Client: The target is a putative nucleotidyltransferase from Termititenax: MKNETLVSDLVENLKPANPYKIVLFGSCARDEMTADSDIDLMVVLDNDDVAKTYEERAQKELAVCKLVRDINYKVALDILVYSKKELSILKDYGNFFIEEVEKTGKVIYEKGN

The starting nanobody, numbered sequentially, is: EVQLQASGGGFVQPGGSLRLSCAASGSKYRINSVGWFRQAPGKEREFVSAIIFLGEEISYYADSVKGRFTISRDNSKNTVYLQMNSLRAEDTATYYCAPGHGGGRPSRYKYWGQGTQVTVSS

A model of the two together, with the target as the first chain:
Amino acid sequence: MKNETLVSDLVENLKPANPYKIVLFGSCARDEMTADSDIDLMVVLDNDDVAKTYEERAQKELAVCKLVRDINYKVALDILVYSKKELSILKDYGNFFIEEVEKTGKVIYEKGN
Amino acid sequence: EVQLQASGGGFVQPGGSLRLSCAASGSKYRINSVGWFRQAPGKEREFVSAIIFLGEEISYYADSVKGRFTISRDNSKNTVYLQMNSLRAEDTATYYCAPGHGGGRPSRYKYWGQGTQVTVSS
Repeated sequence: MKNETLVSDLVENLKPANPYKIVLFGSCARDEMTADSDIDLMVVLDNDDVAKTYEERAQKELAVCKLVRDINYKVALDILVYSKKELSILKDYGNFFIEEVEKTGKVIYEKGN
Repeated sequence: EVQLQASGGGFVQPGGSLRLSCAASGSKYRINSVGWFRQAPGKEREFVSAIIFLGEEISYYADSVKGRFTISRDNSKNTVYLQMNSLRAEDTATYYCAPGHGGGRPSRYKYWGQGTQVTVSS
């Protein structure tokens, strides 16, 4: 599957989740993919919900993963899900991982931008 | 390049306790989110516990350690602790910490420092 087709399919399948932003990161964003590499996605949802427990976060991630299940059968996906508010908190407090994704990731979808 | 260093390991009998520390070495990095992992010889690194700050501190635990281990952060010392109680032989491993985001997959973590050995034996 060509990268352009994959990206288009991912964005279209994820639209029902009302994403604010979708970012490709990790080895795929750096053009360092191997046969065993996951495609790393950060999906930022257009809401202010904050998951307070591991279970709430897992439910959030599951709901998004279901939308791309057919793609995930063909290509290994590793999906992180945050709301706009969660991302804002992580950035404001200097979360190292989020800073790396913002610096090195490729935005493949952004609402209103 | 941020590296977090785990320390506080040692030898302990089953049922005993240890407290591990995770601190940044030579860095102005403010520790607010950390993942703990462990690796026994011949096995893959596995998730133990994580803490993430999302307006309040949220702690995550692998099922195998829930109720026995407690992760906490001391902001004044810029240190994250892993209190390990009721230790068992299967907890024997090298323990590592790394800057985290609340996920439990080792492949998402970078900047592993040296680990600290925990050995639980009679």

Consultant: All the structures and binding outcomes here are computed, and none is measured.

Client: What do Gly55→Leu and Glu57→Asp do in the binder's CDR2?

Consultant: Predicted affinity increases, and both are kept. Gly55 only grazes target Ile89, whereas leucine packs against target Val50 and Ile89. Position 57 goes from no lasting contact to brushing target Lys52. The added hydrophobic packing is the likelier cause, though neither edit is isolated.

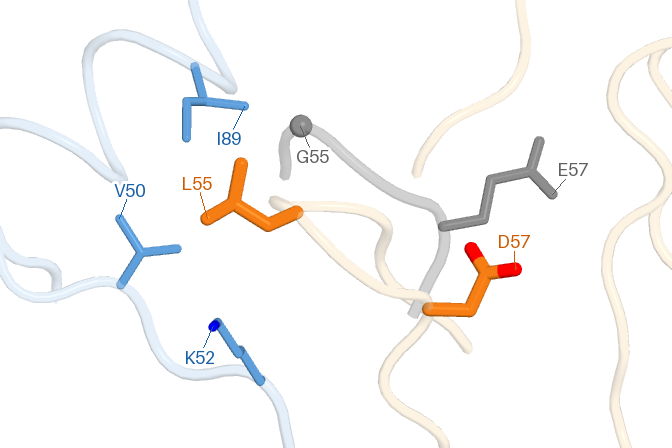
Gly55→Leu and Glu57→Asp, with old side chains gray, new ones orange, and target Val50, Lys52 and Ile89 blue. Each close-up shows one of several predicted models, with close polar atoms joined by dashes; the description keeps to bonds found in a majority of the models.

Client: What about Arg30→Trp, Leu54→Ile, His101→Asp and Tyr111→Asn?

Consultant: They score far below the best design so far, with no reliable pose. Beforehand, Arg30 rests on target Tyr93, Leu54 on target Glu86 and Leu90, and Tyr111 on target Phe96. His101 hydrogen-bonds to target Tyr82 and packs against it and Phe97. Small polar replacements may suit this aromatic surface poorly.

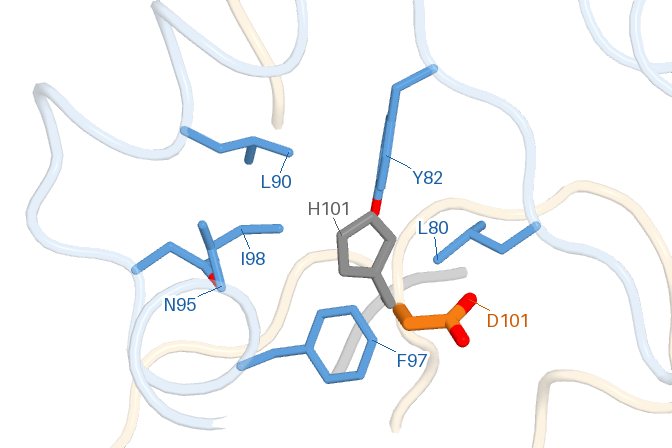
His101→Asp beside target Leu80, Tyr82 and Phe97.

Client: And Ser59→Tyr, Arg105→Tyr, Ser107→Ile and Arg108→Tyr?

Consultant: The calculation strongly disfavors them and cannot place the binder with confidence. Ser59 merely skims target Tyr54, but the other three, in CDR3, converge on target Asp78, the serine through a hydrogen bond and the arginines through salt bridges. Arg105 also pairs with target Asp38, and Arg108 with target Glu61. Neutral replacements probably leave this acidic patch without partners.

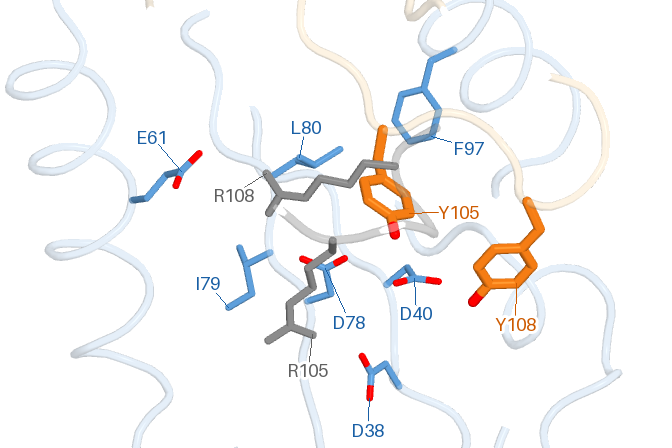
Arg105→Tyr and Arg108→Tyr laid onto the earlier pose, near target Asp38, Glu61 and Asp78.

Client: How does Ile52→Glu fare alone?

Consultant: Predicted affinity decreases sharply, and no dependable pose emerges. Ile52 in CDR2 lies against target Leu90. With the surrounding loop as it stands, glutamate may forfeit that hydrophobic contact without settling beside a compensating charge.

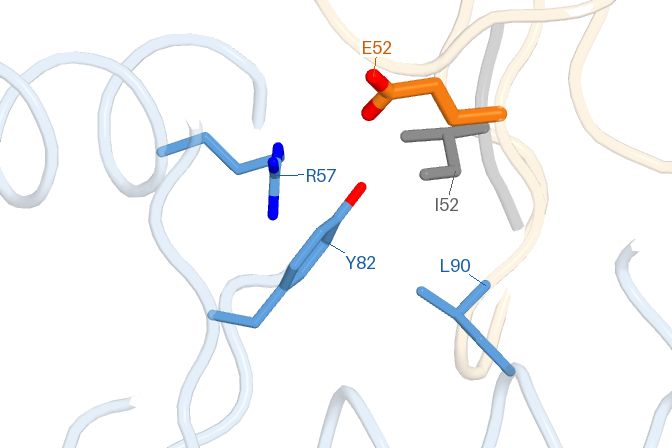
Ile52→Glu near target Arg57, Tyr82 and Leu90.

Client: Suppose Ile52→Glu comes with Tyr29→Trp, Ile31→Val and Arg108→Leu.

Consultant: That underperforms badly in silico, leaving the pose uncertain. In CDR1, Tyr29 originally meets target Phe96, and Ile31 grazes target Tyr93. Leucine at 108 might preserve packing against target Leu80, but cannot reproduce arginine's salt bridges or its hydrogen bond to the backbone of target Ile79. Any of the four edits could contribute.

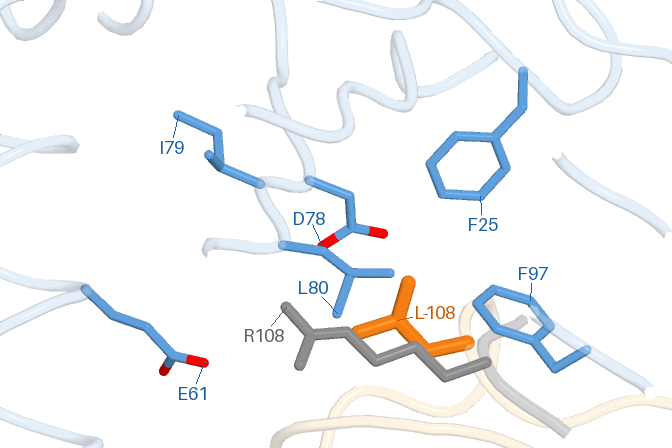
Arg108→Leu among target Glu61, Asp78, Ile79 and Leu80.

Client: What happens with Gly104→Thr in CDR3?

Consultant: It outperforms the best design so far in silico and is carried forward. Neither residue touches the target steadily. Elsewhere, binder Leu54 gains target Val50 and binder Tyr60 hydrogen-bonds to target Arg57, while binder Leu55 loses target Ile89. The benefit looks indirect, perhaps from restricting a flexible loop.

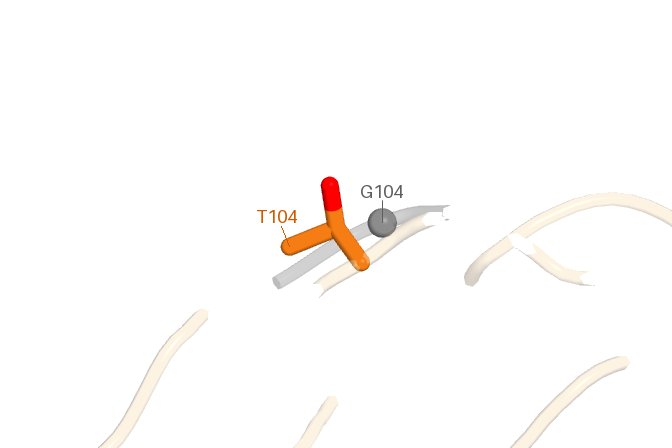
Gly104→Thr, with no target residue close enough to draw.

Client: And Leu54→Ile by itself?

Consultant: It scores below the best design so far. Isoleucine keeps target Glu86 and Leu90 and exchanges target Val50 for Ile89. Some packing is gained elsewhere, but binder Ile58 loses target Ala51, and binder Gly100 loses its backbone hydrogen bond to target Asn95. Branching nearer the backbone may fit this version of CDR2 less well.

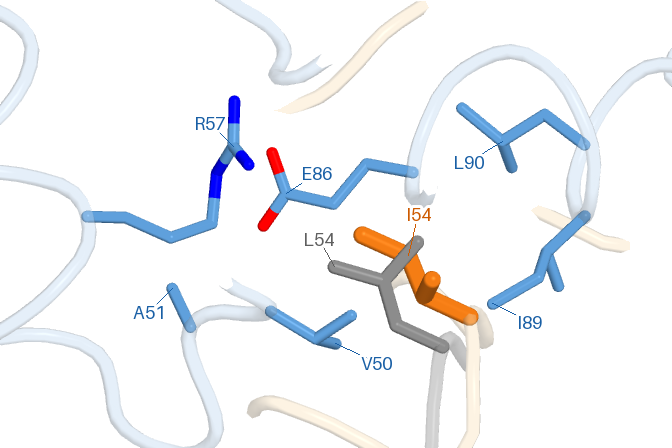
Leu54→Ile beside target Val50, Glu86, Ile89 and Leu90.

Client: What does Ile31→Val do alone?

Consultant: It is heavily disfavored by the calculation. The faint contact with target Tyr93 disappears, which hardly explains so large a drop. Binder Leu54 also loses target Val50, and binder Gly100 its bond to target Asn95, so Ile31 may help position the loops.

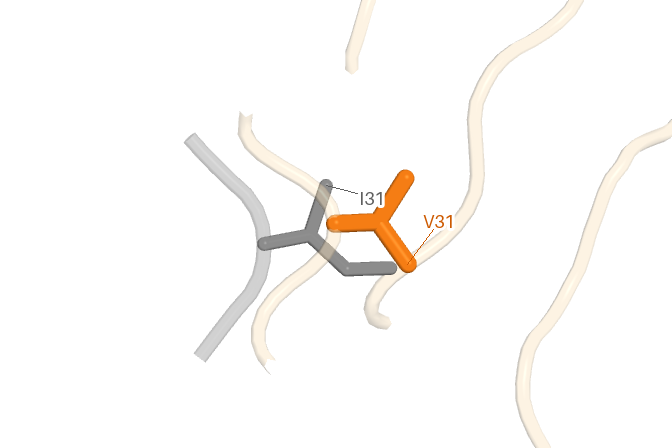
Ile31→Val, with no target residue near enough to show.

Client: How about Ile52→Glu, Phe53→Arg, Leu54→Ile and Ile58→Gly together?

Consultant: This round scores above the best design so far, and all four edits stay. The pose shifts, and position 52 trades packing against target Leu90 for a salt bridge with target Arg57. Arg53 lies on target Tyr93 as phenylalanine did, and Ile54 meets target Glu86, Ile89 and Leu90. Gly58 gives up isoleucine's contacts with target Ala51 through Tyr54 and Arg57, while binder Leu55 moves onto target Ala51 and Lys52.

Two of these edits are disfavored singly, so context matters. Removing the Ile58 side chain may let glutamate reach target Arg57, but no variant isolates that effect.

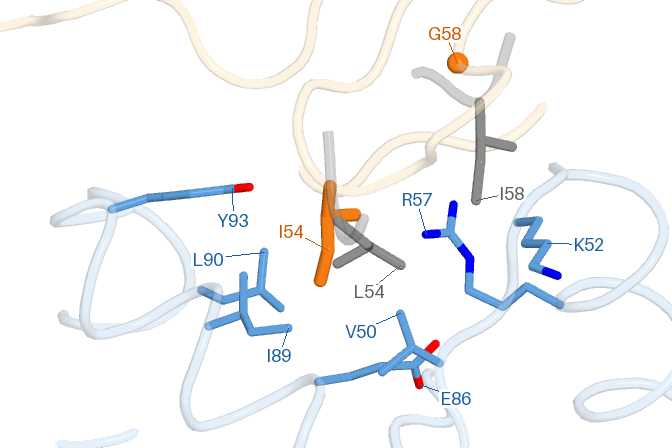
Leu54→Ile and Ile58→Gly with target Lys52, Arg57, Glu86, Ile89 and Leu90.

Client: From there, what comes of Tyr29→Ala, Arg53→Tyr, Gly102→Ile and Tyr111→Asn?

Consultant: Predicted affinity decreases greatly. Tyr29 and Tyr111 both press against target Phe96 and Phe97, and their replacements hold neither. Tyr53 retains target Tyr93, while Ile102 loses glycine's faint touch on target Arg57. The pose moves, and binder Lys110 loses target Phe97 and its salt bridge to target Glu100. Lost aromatic packing is a plausible cause.

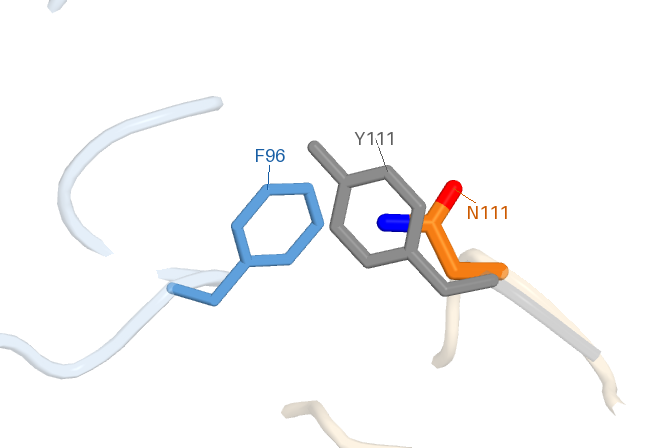
Tyr111→Asn near target Phe96, with the old binder laid onto the new pose.

Client: And Asn32→Val with Asp57→Leu?

Consultant: The pair scores far below the best design so far. Val32 keeps target Tyr93 but loses target Asn95. Leu57 packs against target Ala51, Thr53 and Arg57, yet the backbone hydrogen bond to target Lys52 goes, as does binder Glu52's salt bridge. The new hydrophobic contacts apparently cannot make up for the polar ones.

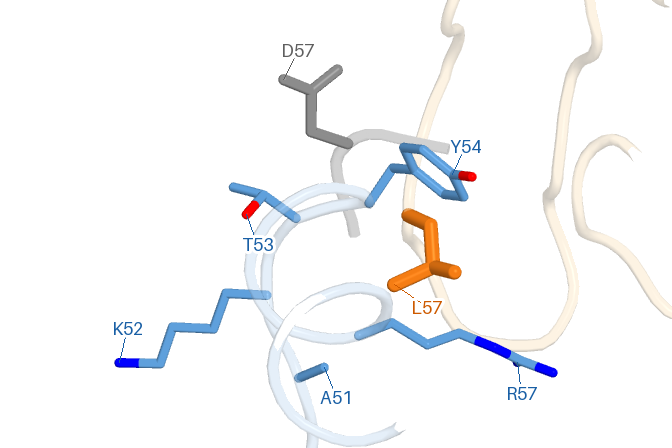
Asp57→Leu beside target Ala51, Lys52, Thr53 and Arg57.

Client: What about Asn32→Gly, Asp57→Thr, Pro99→Arg and Gly103→Pro?

Consultant: They underperform severely in silico, giving no trustworthy pose. The edits affect Asn32's packing with target Tyr93 and Asn95, Asp57's backbone bond to target Lys52, and Pro99's contact with target Phe97. Gly103 only brushes the target, but removing one proline and adding another could reshape CDR3.

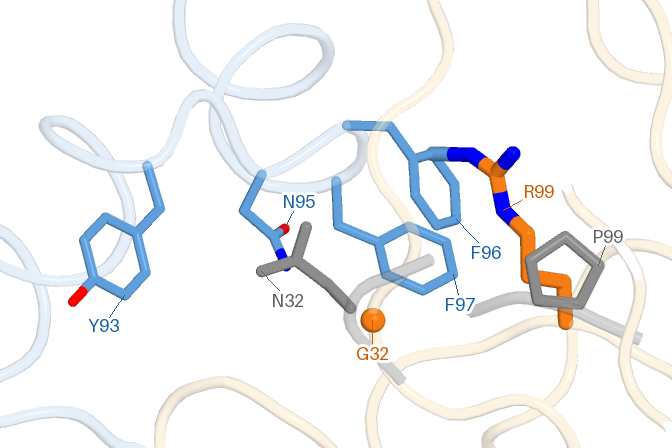
Asn32→Gly and Pro99→Arg near target Tyr93, Asn95, Phe96 and Phe97.

Client: What does Gly103→Asn do?

Consultant: Predicted affinity decreases steeply, and the binder's placement is uncertain. Glycine's slight contacts with target Tyr54 and Arg57 do not account for that. The loop may need backbone angles that favor glycine, or lack room for a side chain.

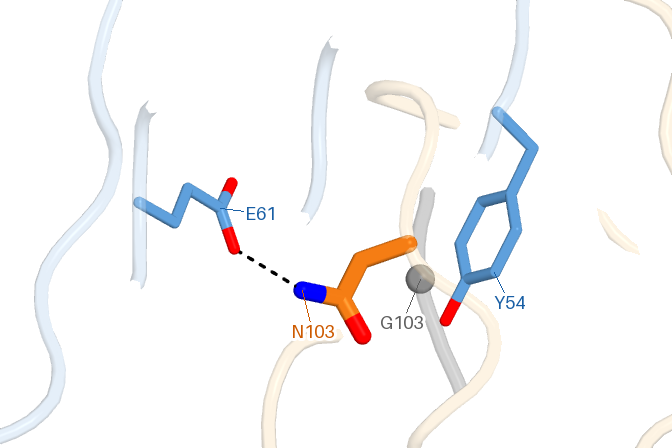
Gly103→Asn near target Tyr54 and Glu61.

Client: And Arg108→Tyr on its own?

Consultant: It is strongly disfavored by the calculation, with no credible pose. Arginine forms salt bridges with target Glu61 and Asp78, bonds to the backbone of target Ile79 and lies along target Leu80. Tyrosine offers bulk without positive charge, which suggests that this acidic site needs arginine's charge and reach.

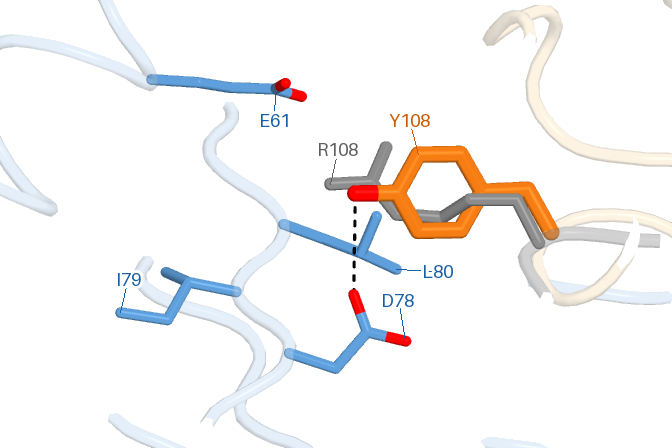
Arg108→Tyr among target Glu61, Asp78, Ile79 and Leu80.

Client: How do Arg53→Glu, Leu55→Gly, Glu56→Phe and Pro99→Gly fare?

Consultant: They score far below the best design so far, and the pose is unresolved. The glycines remove side chains that pack against the target, Leu55 along Ala51 through Tyr54 and Pro99 on Phe97. Arg53's contact with target Tyr93 and Glu56's with target Lys52 are also at stake, so the cause cannot be narrowed down.

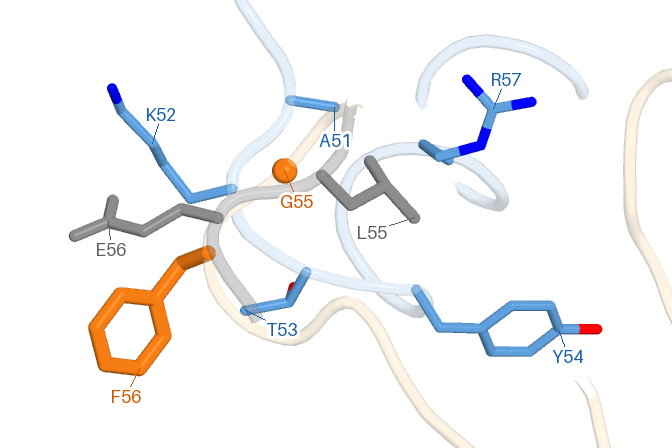
Leu55→Gly and Glu56→Phe beside target Ala51 through Tyr54 and Arg57.

Client: What of Gly102→Gln with Thr104→Val?

Consultant: In silico they underperform by a wide margin, yielding no reliable complex. Gly102 skims target Arg57, and Thr104 by now rests against target Tyr54. Glutamine may crowd the loop, while valine keeps threonine's shape but lacks its hydroxyl. Either could matter.

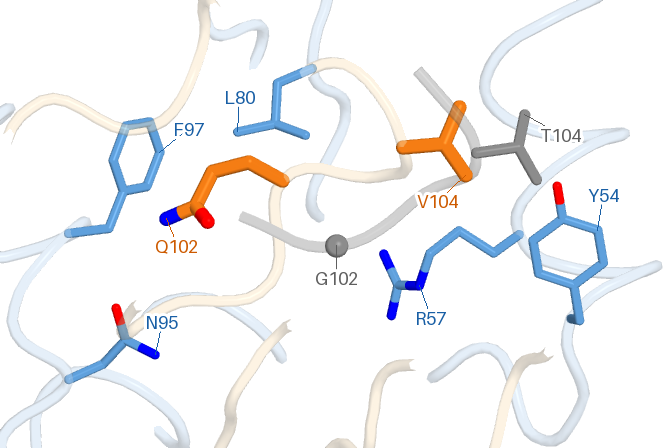
Gly102→Gln and Thr104→Val near target Tyr54, Arg57 and Phe97.

Client: And Glu56→Phe alone?

Consultant: Predicted affinity decreases drastically, with no convincing pose. Glu56 packs against target Lys52 and shares a backbone-to-backbone hydrogen bond with it. Phenylalanine could in principle keep that bond, so its bulk, or the loss of negative charge near the lysine, may be what upsets the pairing.

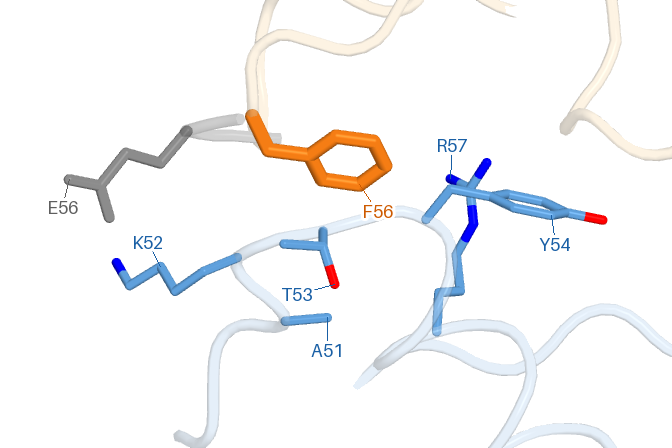
Glu56→Phe beside target Ala51, Lys52 and Thr53.

Client: Which design is best overall?

Consultant: The one from round nine, which scores far above the start and has a confidently predicted interface. It carries Ile52→Glu, Phe53→Arg, Leu54→Ile, Gly55→Leu, Glu57→Asp, Ile58→Gly and Gly104→Thr: EVQLQASGGGFVQPGGSLRLSCAASGSKYRINSVGWFRQAPGKEREFVSAIERILEDGSYYADSVKGRFTISRDNSKNTVYLQMNSLRAEDTATYYCAPGHGGTRPSRYKYWGQGTQVTVSS

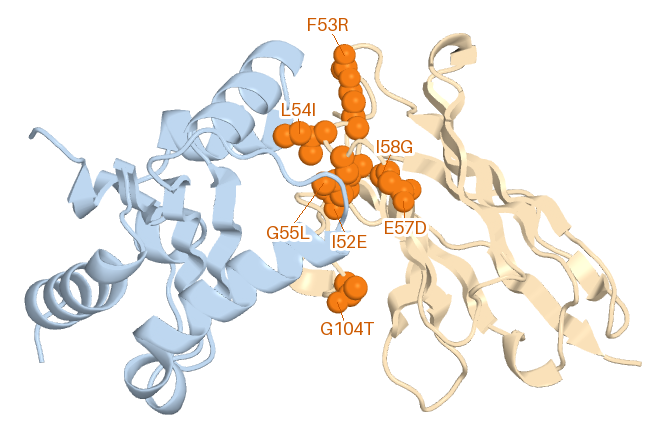
The final complex, with the target pale blue, the binder pale orange and side chains that differ from the start as orange spheres.

Client: So what does this target want from a binder?

Consultant: The predictions favor positive CDR3 side chains facing its acids: Arg108 at target Glu61 and Asp78, with Arg105 at target Asp78 and Lys110 at target Glu100. They favor rings against target Phe96 and Phe97, supplied by binder Tyr29, Pro99, His101 and Tyr111. In CDR2 they favor aliphatic side chains at 54 and 55, and Glu56 and Asp57 pairing with the backbone of target Lys52. Binder Glu52 opposite target Arg57 is favored only with the accompanying CDR2 edits.

They argue against aromatic replacements for binder Arg108 or Glu56, and against combinations that strip the tyrosines. Binder Ile31 and Gly103 are also best left alone: they hardly touch the target, yet even a small edit at either sharply lowers predicted affinity.